# An antibody against a Rhizobium DUF2274 protein, side chain by side chain

Our target is a DUF2274 domain-containing protein from Rhizobium, or possibly one domain of it.

Here is its sequence: MFSDQGKGPPPKGPMDPELLEIIYKNVEMVHKAARLKTPPHKLAVIAAEMYNELLGRVVDVRDRAIVEAVIPILGNELRKRLLEATSEPGSGKRSAS

The site consists of helical stretches and the loops beside them. Facing it is an antibody Fv, the paired heavy-chain and light-chain variable domains, each numbered sequentially along the sequence shown.

We start from this design: VH: EVQLQESGPSLVKPSQTLSLTCSVTGDSITSGFWSWIRKFPGNKLEYMGYIGYGGSTVYHPSLKSRISITRDTSKNQYYLQLNSVTTEDTATYYCAREDDFYWGQGTSVTVSS VL: DIVLTQSPATLSVTPGDSVSLSCRASQSVYKYLHWYQQKSHESPRLLIKYISESVSGIPSRFSGSGSGTDFTLSINSVETEDFGMYFCQQYDSSPMTFGGGTKLEIK

Predicted structure:
């Protein structure tokens, strides 16, 4: 059986568009800072994944103070991941800092 | 240095499921986007789909009803399953790391009675 | 789906010639247009990214140009090692698509 287990509790109902917009802007900012030219359709997938990760880490996503404190943490984790994944295109090597 | 190696059967009968493995070394499959691409006889390339670092999948609409891309992060492998194959699925199948446009060697699969 | 139409389908040349390969997109792909080379029994190799950006390890005789829907891969003074298939790819919209290819062959 091949599976990838989700994190934390199940999502709590329909996605909040305002929260998603905040997350998308964070994802976009992180990619811009890494000088990556990731197309919007890929940024959307990353934002959706970060949204789901936020739902697993925060008891109540309606608590905007908590959410706004956690999003930068998730953004920094993404930044670290992008630094590990950065490589010369077509080379198969990672770019080291 | 990352390496991607496709493996699986070279011959599959019509109506069966094609199952392929991409074995990745030198990088974690949780750190990027990982895809399957195939090249048909006559040199036509088709992007089949991907699995993102968080496990989300996106598939080519024409394949969505019969494709599955999964992974096992403990083995650092990801997989293609293509159900109900026909001779038109005969192709060379590549796995690829999309973040840097890097492709595996490819594996040739023939679908034939 | 964005259709990429490559022309010509086959281009026969003598080493030393300079050539241009065309890729036309059915709609704008912004800057997300890449070129690959594939030789017999090999994996595709990225030649040019984002229309015109160079790729480390690729000879400078390869260059890309264009905008919007019209794109060109240029090879200045073709060498014998350059014969093979050339594909454009759009990365702008899902599903990501490839052109039908141009075969560069010896005259």

Every structure and binding outcome I describe comes from computation, and none has been measured.

Let's get our bearings. In the starting model, the heavy chain covers the target's hydrophobic Val45, Ile46 and Leu78, along with the charged Lys42, Glu49 and Arg81. The light chain meets the target mainly between Lys37 and Lys42. Each trial makes one or more replacements in the best design so far, which I call the current lead, and is compared with it.

## The surface around target Lys42

We begin with heavy-chain Tyr50Gln, and predicted affinity turns out lower. This tyrosine, in the CDR-H2 loop, rests against target Val45. With glutamine, the model cannot place the antibody reliably, so we have no new contacts to read. A flexible polar side chain is plausibly a poorer partner for valine than a broad ring.

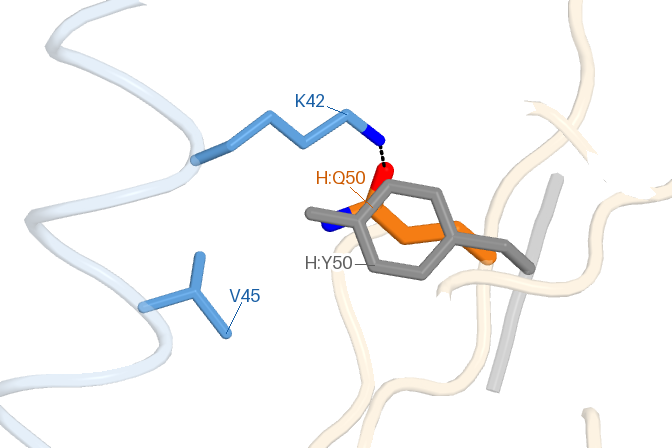
Heavy-chain Tyr50Gln, with the old side chain in gray, the new one in orange, and target Lys42 and Val45 in blue. Dashes in these pictures mark polar contacts in a single prediction; the text counts only contacts that most of the models share.

The way I read the prediction, heavy-chain Asp99Ala is a loss for binding. This CDR-H3 aspartate has no consistent contact with the target, yet the alanine variant finds no convincing binding arrangement. The contacts don't explain that, although the aspartate might help shape its own loop.

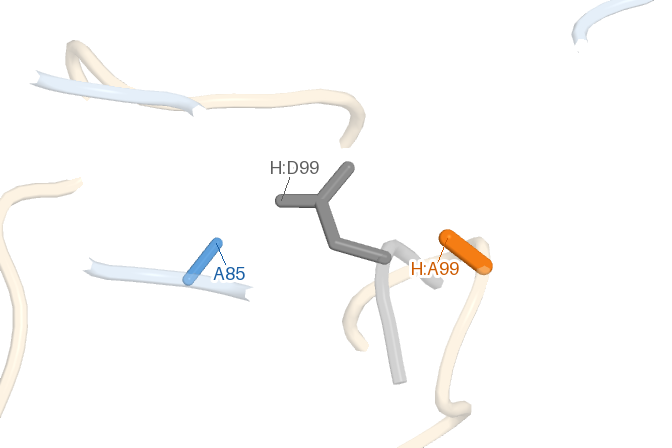
Heavy-chain Asp99Ala, shown with target Ala85.

The heavy-chain Glu98Gln variant, modelled with the target, seems a weaker binder. Glu98, also in CDR-H3, forms a salt bridge with target Lys42. Glutamine has nearly the same shape but no charge, and the antibody's placement becomes uncertain. I infer that the charge matters here.

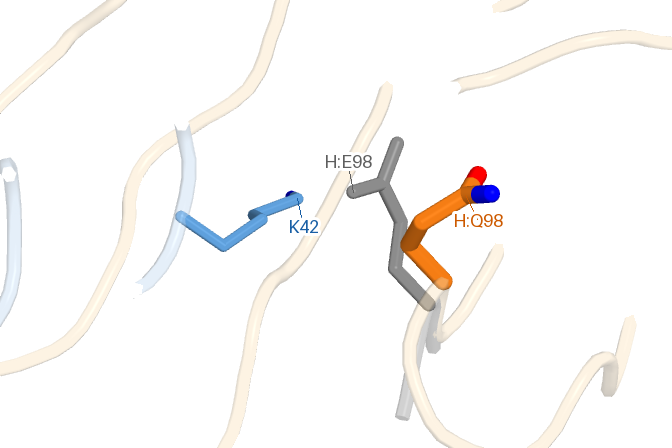
Heavy-chain Glu98Gln, overlaid on the earlier design's pose, with target Lys42.

For light-chain Tyr32Leu, computed affinity is lower than the current lead's. The CDR-L1 tyrosine lies against target Pro39 and Pro40, whereas leucine yields no trustworthy complex. Aromatic faces stack well on proline rings, and a branched aliphatic side chain may be unable to imitate that.

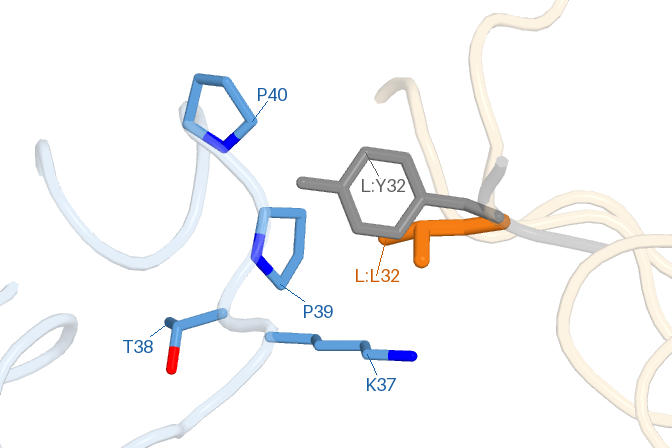
Light-chain Tyr32Leu beside target Lys37, Thr38, Pro39 and Pro40.

The predicted effect of heavy-chain Glu98Gly on binding is negative. Glycine removes the side chain that pairs with target Lys42, and the model reaches no dependable arrangement. It may also loosen the loop, but lost charge is the explanation it shares with glutamine. The starting design remains our current lead.

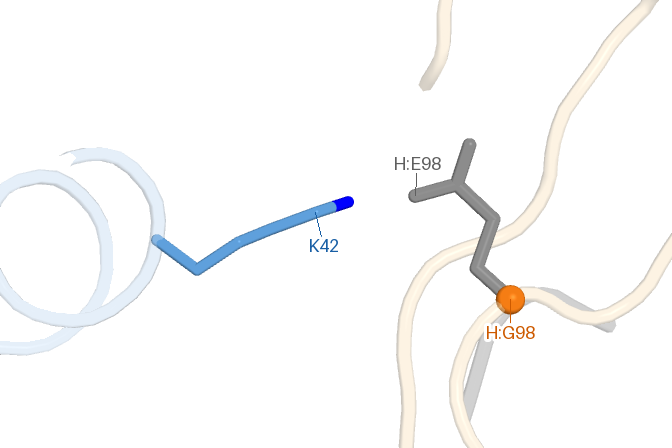
Heavy-chain Glu98Gly, superimposed on the earlier design's pose, with target Lys42.

Following light-chain Tyr91Glu, predicted affinity turns out much higher. The CDR-L3 tyrosine touches target Pro39 and Lys42 and makes a backbone hydrogen bond with His41. Glutamate preserves all of this and adds a salt bridge to Lys42, offering that lysine a negative partner from the light chain. The antibody also shifts on the target, so the bridge may not be the whole story. We carry this replacement forward in the current lead.

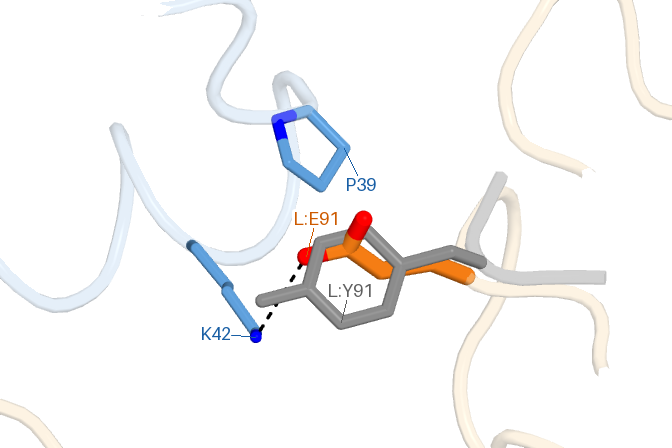
Light-chain Tyr91Glu with target Pro39 and Lys42.

## CDR-H2 and the target helices

As I see the model, heavy-chain Tyr53Leu + Gly54Trp is a gain for binding. In the current lead, Tyr53 lies against target Ile46, Leu78 and Leu82. Leucine keeps Ile46 and engages target Arg81, through both packing and a backbone hydrogen bond. Next door, Gly54 offers only a backbone hydrogen bond to target Glu49. Tryptophan retains that bond and spreads across target Glu49, Glu53, Glu77, Leu78 and Arg81.

Why would a large ring suit so many charged residues? Glutamate and arginine have hydrocarbon stems that a ring can cover, and that probably helps here. Because the replacements arrive together, though, this trial cannot divide the credit. Both enter the current lead.

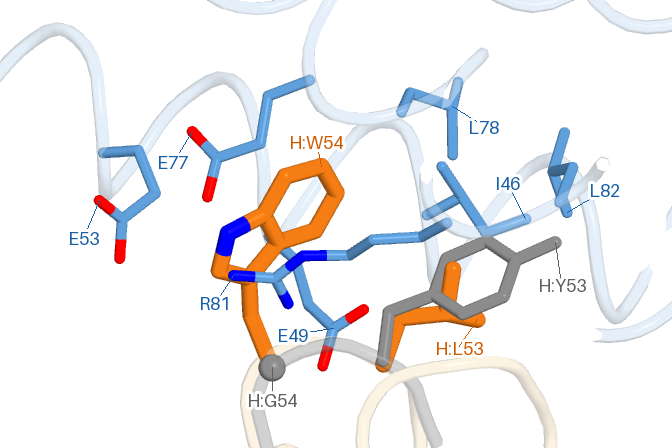
Heavy-chain Tyr53Leu + Gly54Trp among target Ile46, Glu49, Glu53, Glu77, Leu78, Arg81 and Leu82.

Modelled in the complex, heavy-chain Trp54Tyr seems to bind about as well as the current lead. Tyrosine gives up target Glu53 and Glu77, but still covers Glu49, Leu78 and Arg81 and keeps the backbone hydrogen bond. The extra reach of tryptophan apparently adds little. With no clear gain, tryptophan stays.

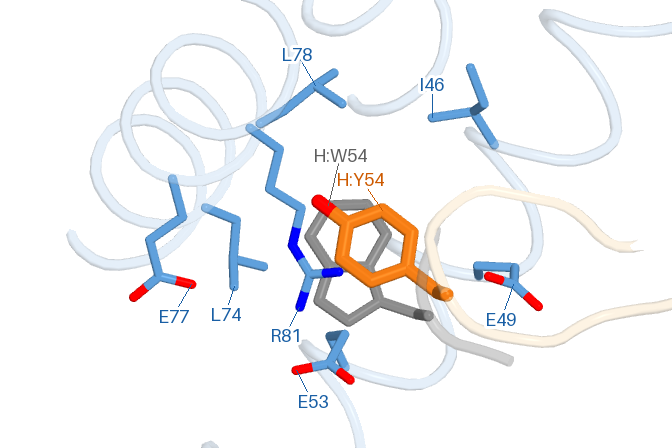
Heavy-chain Trp54Tyr with target residues including Glu49, Glu53, Glu77, Leu78 and Arg81.

For heavy-chain Trp54Phe, computed affinity is similar to the current lead's. Phenylalanine also covers target Glu49, Leu78 and Arg81, although the backbone bond to Glu49 disappears, as does the packing of heavy-chain Leu53 against Arg81. This suggests that an aromatic ring matters more than which ring it is. We keep tryptophan.

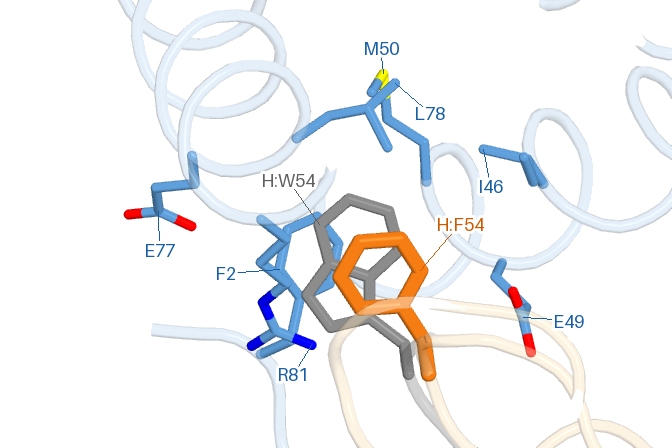
Heavy-chain Trp54Phe with target residues including Glu49, Leu78 and Arg81.

The modelled effect of heavy-chain Trp54Leu + light-chain Glu91Asp on binding is negative. Of the tryptophan's target partners, leucine touches only Glu49, and without the backbone bond. Aspartate, a carbon shorter than glutamate, keeps its backbone bond with target His41 but loses Pro39 and the salt bridge to Lys42. Both side chains seem to fall short of their partners, and either could be responsible. Neither is kept.

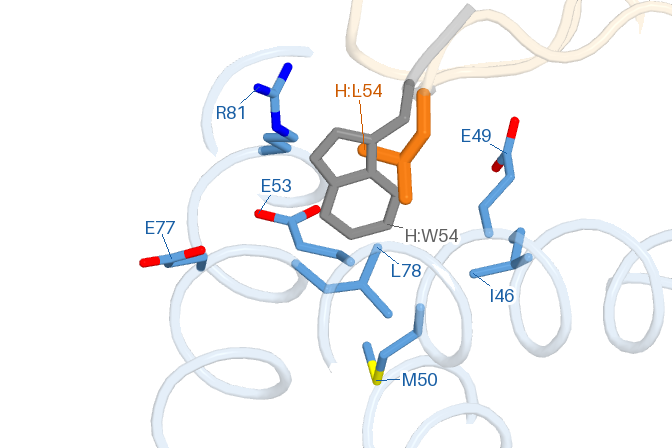
Heavy-chain Trp54Leu with target residues including Glu49, Glu53, Leu78 and Arg81.

## The light-chain loops at target Pro39

With light-chain Tyr32Met, predicted affinity comes out lower. Tyrosine spans target Pro39 and Pro40, while methionine reaches only Pro39. Heavy-chain Tyr50 picks up contact with target Val45, evidently without making up the difference. As with leucine, I suspect the prolines prefer a flat ring.

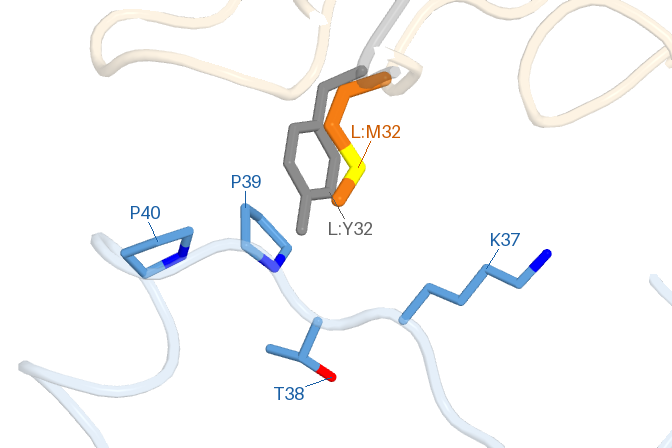
Light-chain Tyr32Met beside target Lys37, Thr38, Pro39 and Pro40.

To my eye, light-chain Glu91Tyr is a large loss for predicted binding. Restoring the original tyrosine preserves the contact with target Pro39 and the backbone bond with His41, but removes the salt bridge to Lys42. We have now seen this exchange alone in both directions, which strengthens the inference that the charge pair is what counts. Glutamate stays.

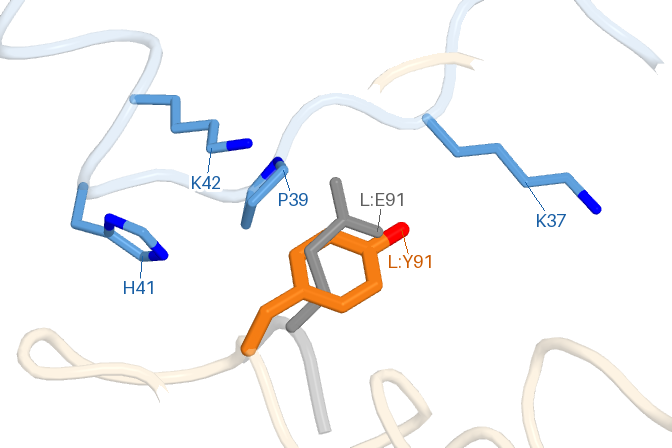
Light-chain Glu91Tyr with target Lys37, Pro39, His41 and Lys42.

## Around target Glu49 and the rim of the site

The heavy-chain Gly55Ile + Asp100Asn variant looks like a weaker binder in the model. In CDR-H2, isoleucine retains glycine's backbone hydrogen bond to target Glu49 and adds no packing. In CDR-H3, Asp100 hydrogen-bonds to target Ser87 and rests on Pro89, whereas asparagine only grazes Ser87. Elsewhere, heavy-chain Ser31 gains a hydrogen bond to target Glu84, and heavy-chain Leu53 stops packing against target Arg81. We cannot assign the loss to either replacement, and the current lead stands.

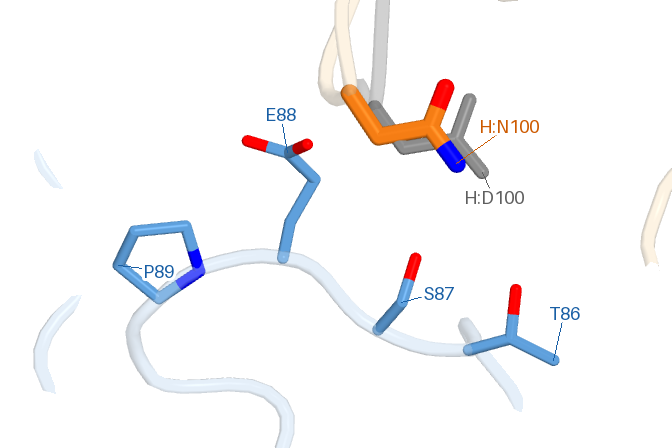
Heavy-chain Asp100Asn beside target Thr86, Ser87, Glu88 and Pro89.

For heavy-chain Gly55Tyr, expected affinity is lower than the current lead's. The backbone bond to target Glu49 survives, but the ring finds no partner and the antibody changes position. Glycine may allow a loop shape or a close approach that bulky residues disturb, which would fit the isoleucine trial too.

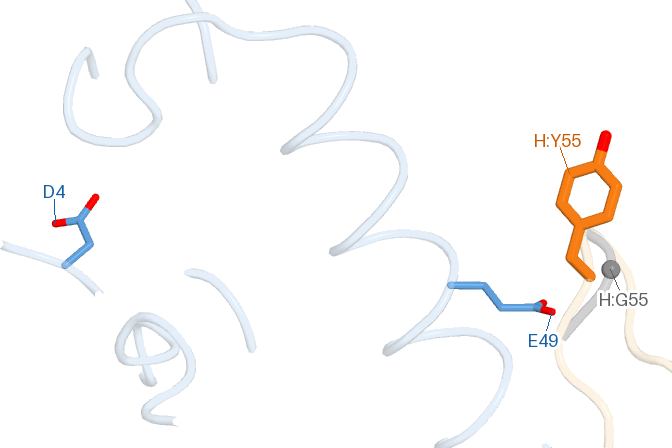
Heavy-chain Gly55Tyr with target Asp4 and Glu49.

The computed effect of heavy-chain Ser31Asp + light-chain Tyr32Val on binding is negative. Ser31, in CDR-H1, sits against target Glu84 and Ala85. Aspartate touches target Arg81 instead, and brings its negative charge close to that of Glu84. On the light chain, valine merely brushes target Lys37 and Pro39, where tyrosine covers the prolines, and Glu91 loses its own contact with Pro39.

New contacts do appear, from heavy-chain Trp54 to target Met50 and from light-chain Ser94 to target His41. Repulsion, lost packing or both presumably outweigh them, and neither replacement goes forward.

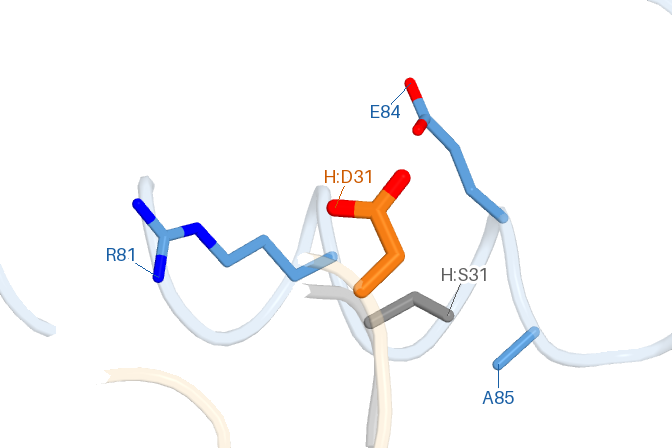
Heavy-chain Ser31Asp with target Arg81, Glu84 and Ala85.

Following heavy-chain Gly52Ala, predicted affinity turns out higher. This CDR-H2 glycine makes only glancing contact with target Glu49, and alanine just skims Val45 and Glu49, so direct contacts explain little. Nearby, however, heavy-chain Trp54 gains packing against target Met50. The added methyl group may steady the loop or adjust how the ring sits. This variant becomes the current lead.

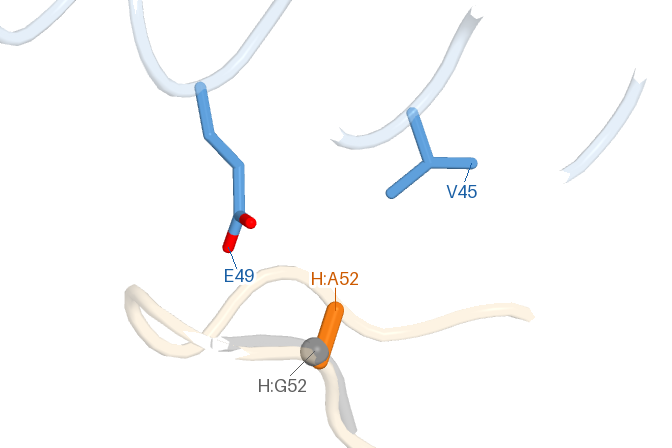
Heavy-chain Gly52Ala with target Val45 and Glu49.

## The interface as a whole

The best design overall carries heavy-chain Gly52Ala + Tyr53Leu + Gly54Trp and light-chain Tyr91Glu. It is predicted to bind far better than the starting design, with moderate confidence in the modelled interface.

Here is its sequence: VH: EVQLQESGPSLVKPSQTLSLTCSVTGDSITSGFWSWIRKFPGNKLEYMGYIALWGSTVYHPSLKSRISITRDTSKNQYYLQLNSVTTEDTATYYCAREDDFYWGQGTSVTVSS VL: DIVLTQSPATLSVTPGDSVSLSCRASQSVYKYLHWYQQKSHESPRLLIKYISESVSGIPSRFSGSGSGTDFTLSINSVETEDFGMYFCQQEDSSPMTFGGGTKLEIK

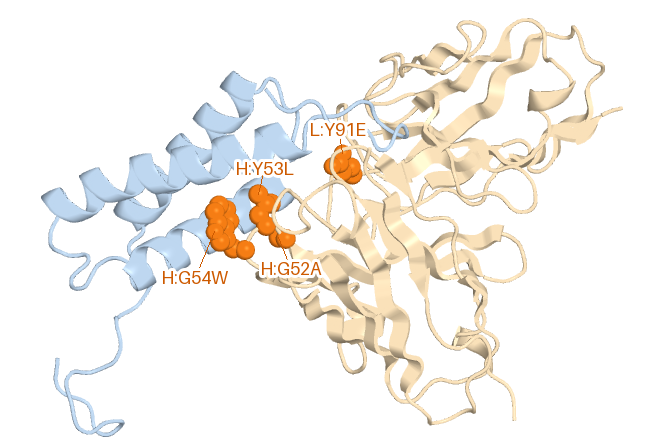
The whole final complex, with the target in pale blue, the binder in pale orange, and side chains that differ from the start as orange spheres.

So what does this target want? Above all, the predictions favor negative charge within reach of target Lys42, supplied by glutamates at heavy-chain 98 and light-chain 91. They also favor tyrosine at light-chain 32, against target Pro39 and Pro40, and an aromatic ring at heavy-chain 54, across target Glu49, Leu78 and Arg81. Tryptophan, tyrosine and phenylalanine serve about equally there.

Around that ring, the favored heavy-chain loop has Tyr50, Ala52, Leu53 and Gly55, although the leucine is never tested alone. Its backbone hydrogen-bonds to target Glu49, helped by heavy-chain Ser56. Other modelled contacts remain untested, including heavy-chain Phe33 on target Lys42, Val45 and Ile46, and the salt bridge from light-chain Glu53 to target Lys37.

The predictions argue against neutralizing either glutamate at target Lys42, trading light-chain Tyr32 for an aliphatic residue, adding bulk at heavy-chain 55, or trimming heavy-chain Asp99 to alanine. More tentatively, since the evidence comes from paired replacements, they discourage leucine at heavy-chain 54, asparagine at heavy-chain 100, a shorter acid at light-chain 91, and an acid at heavy-chain 31, beside target Glu84.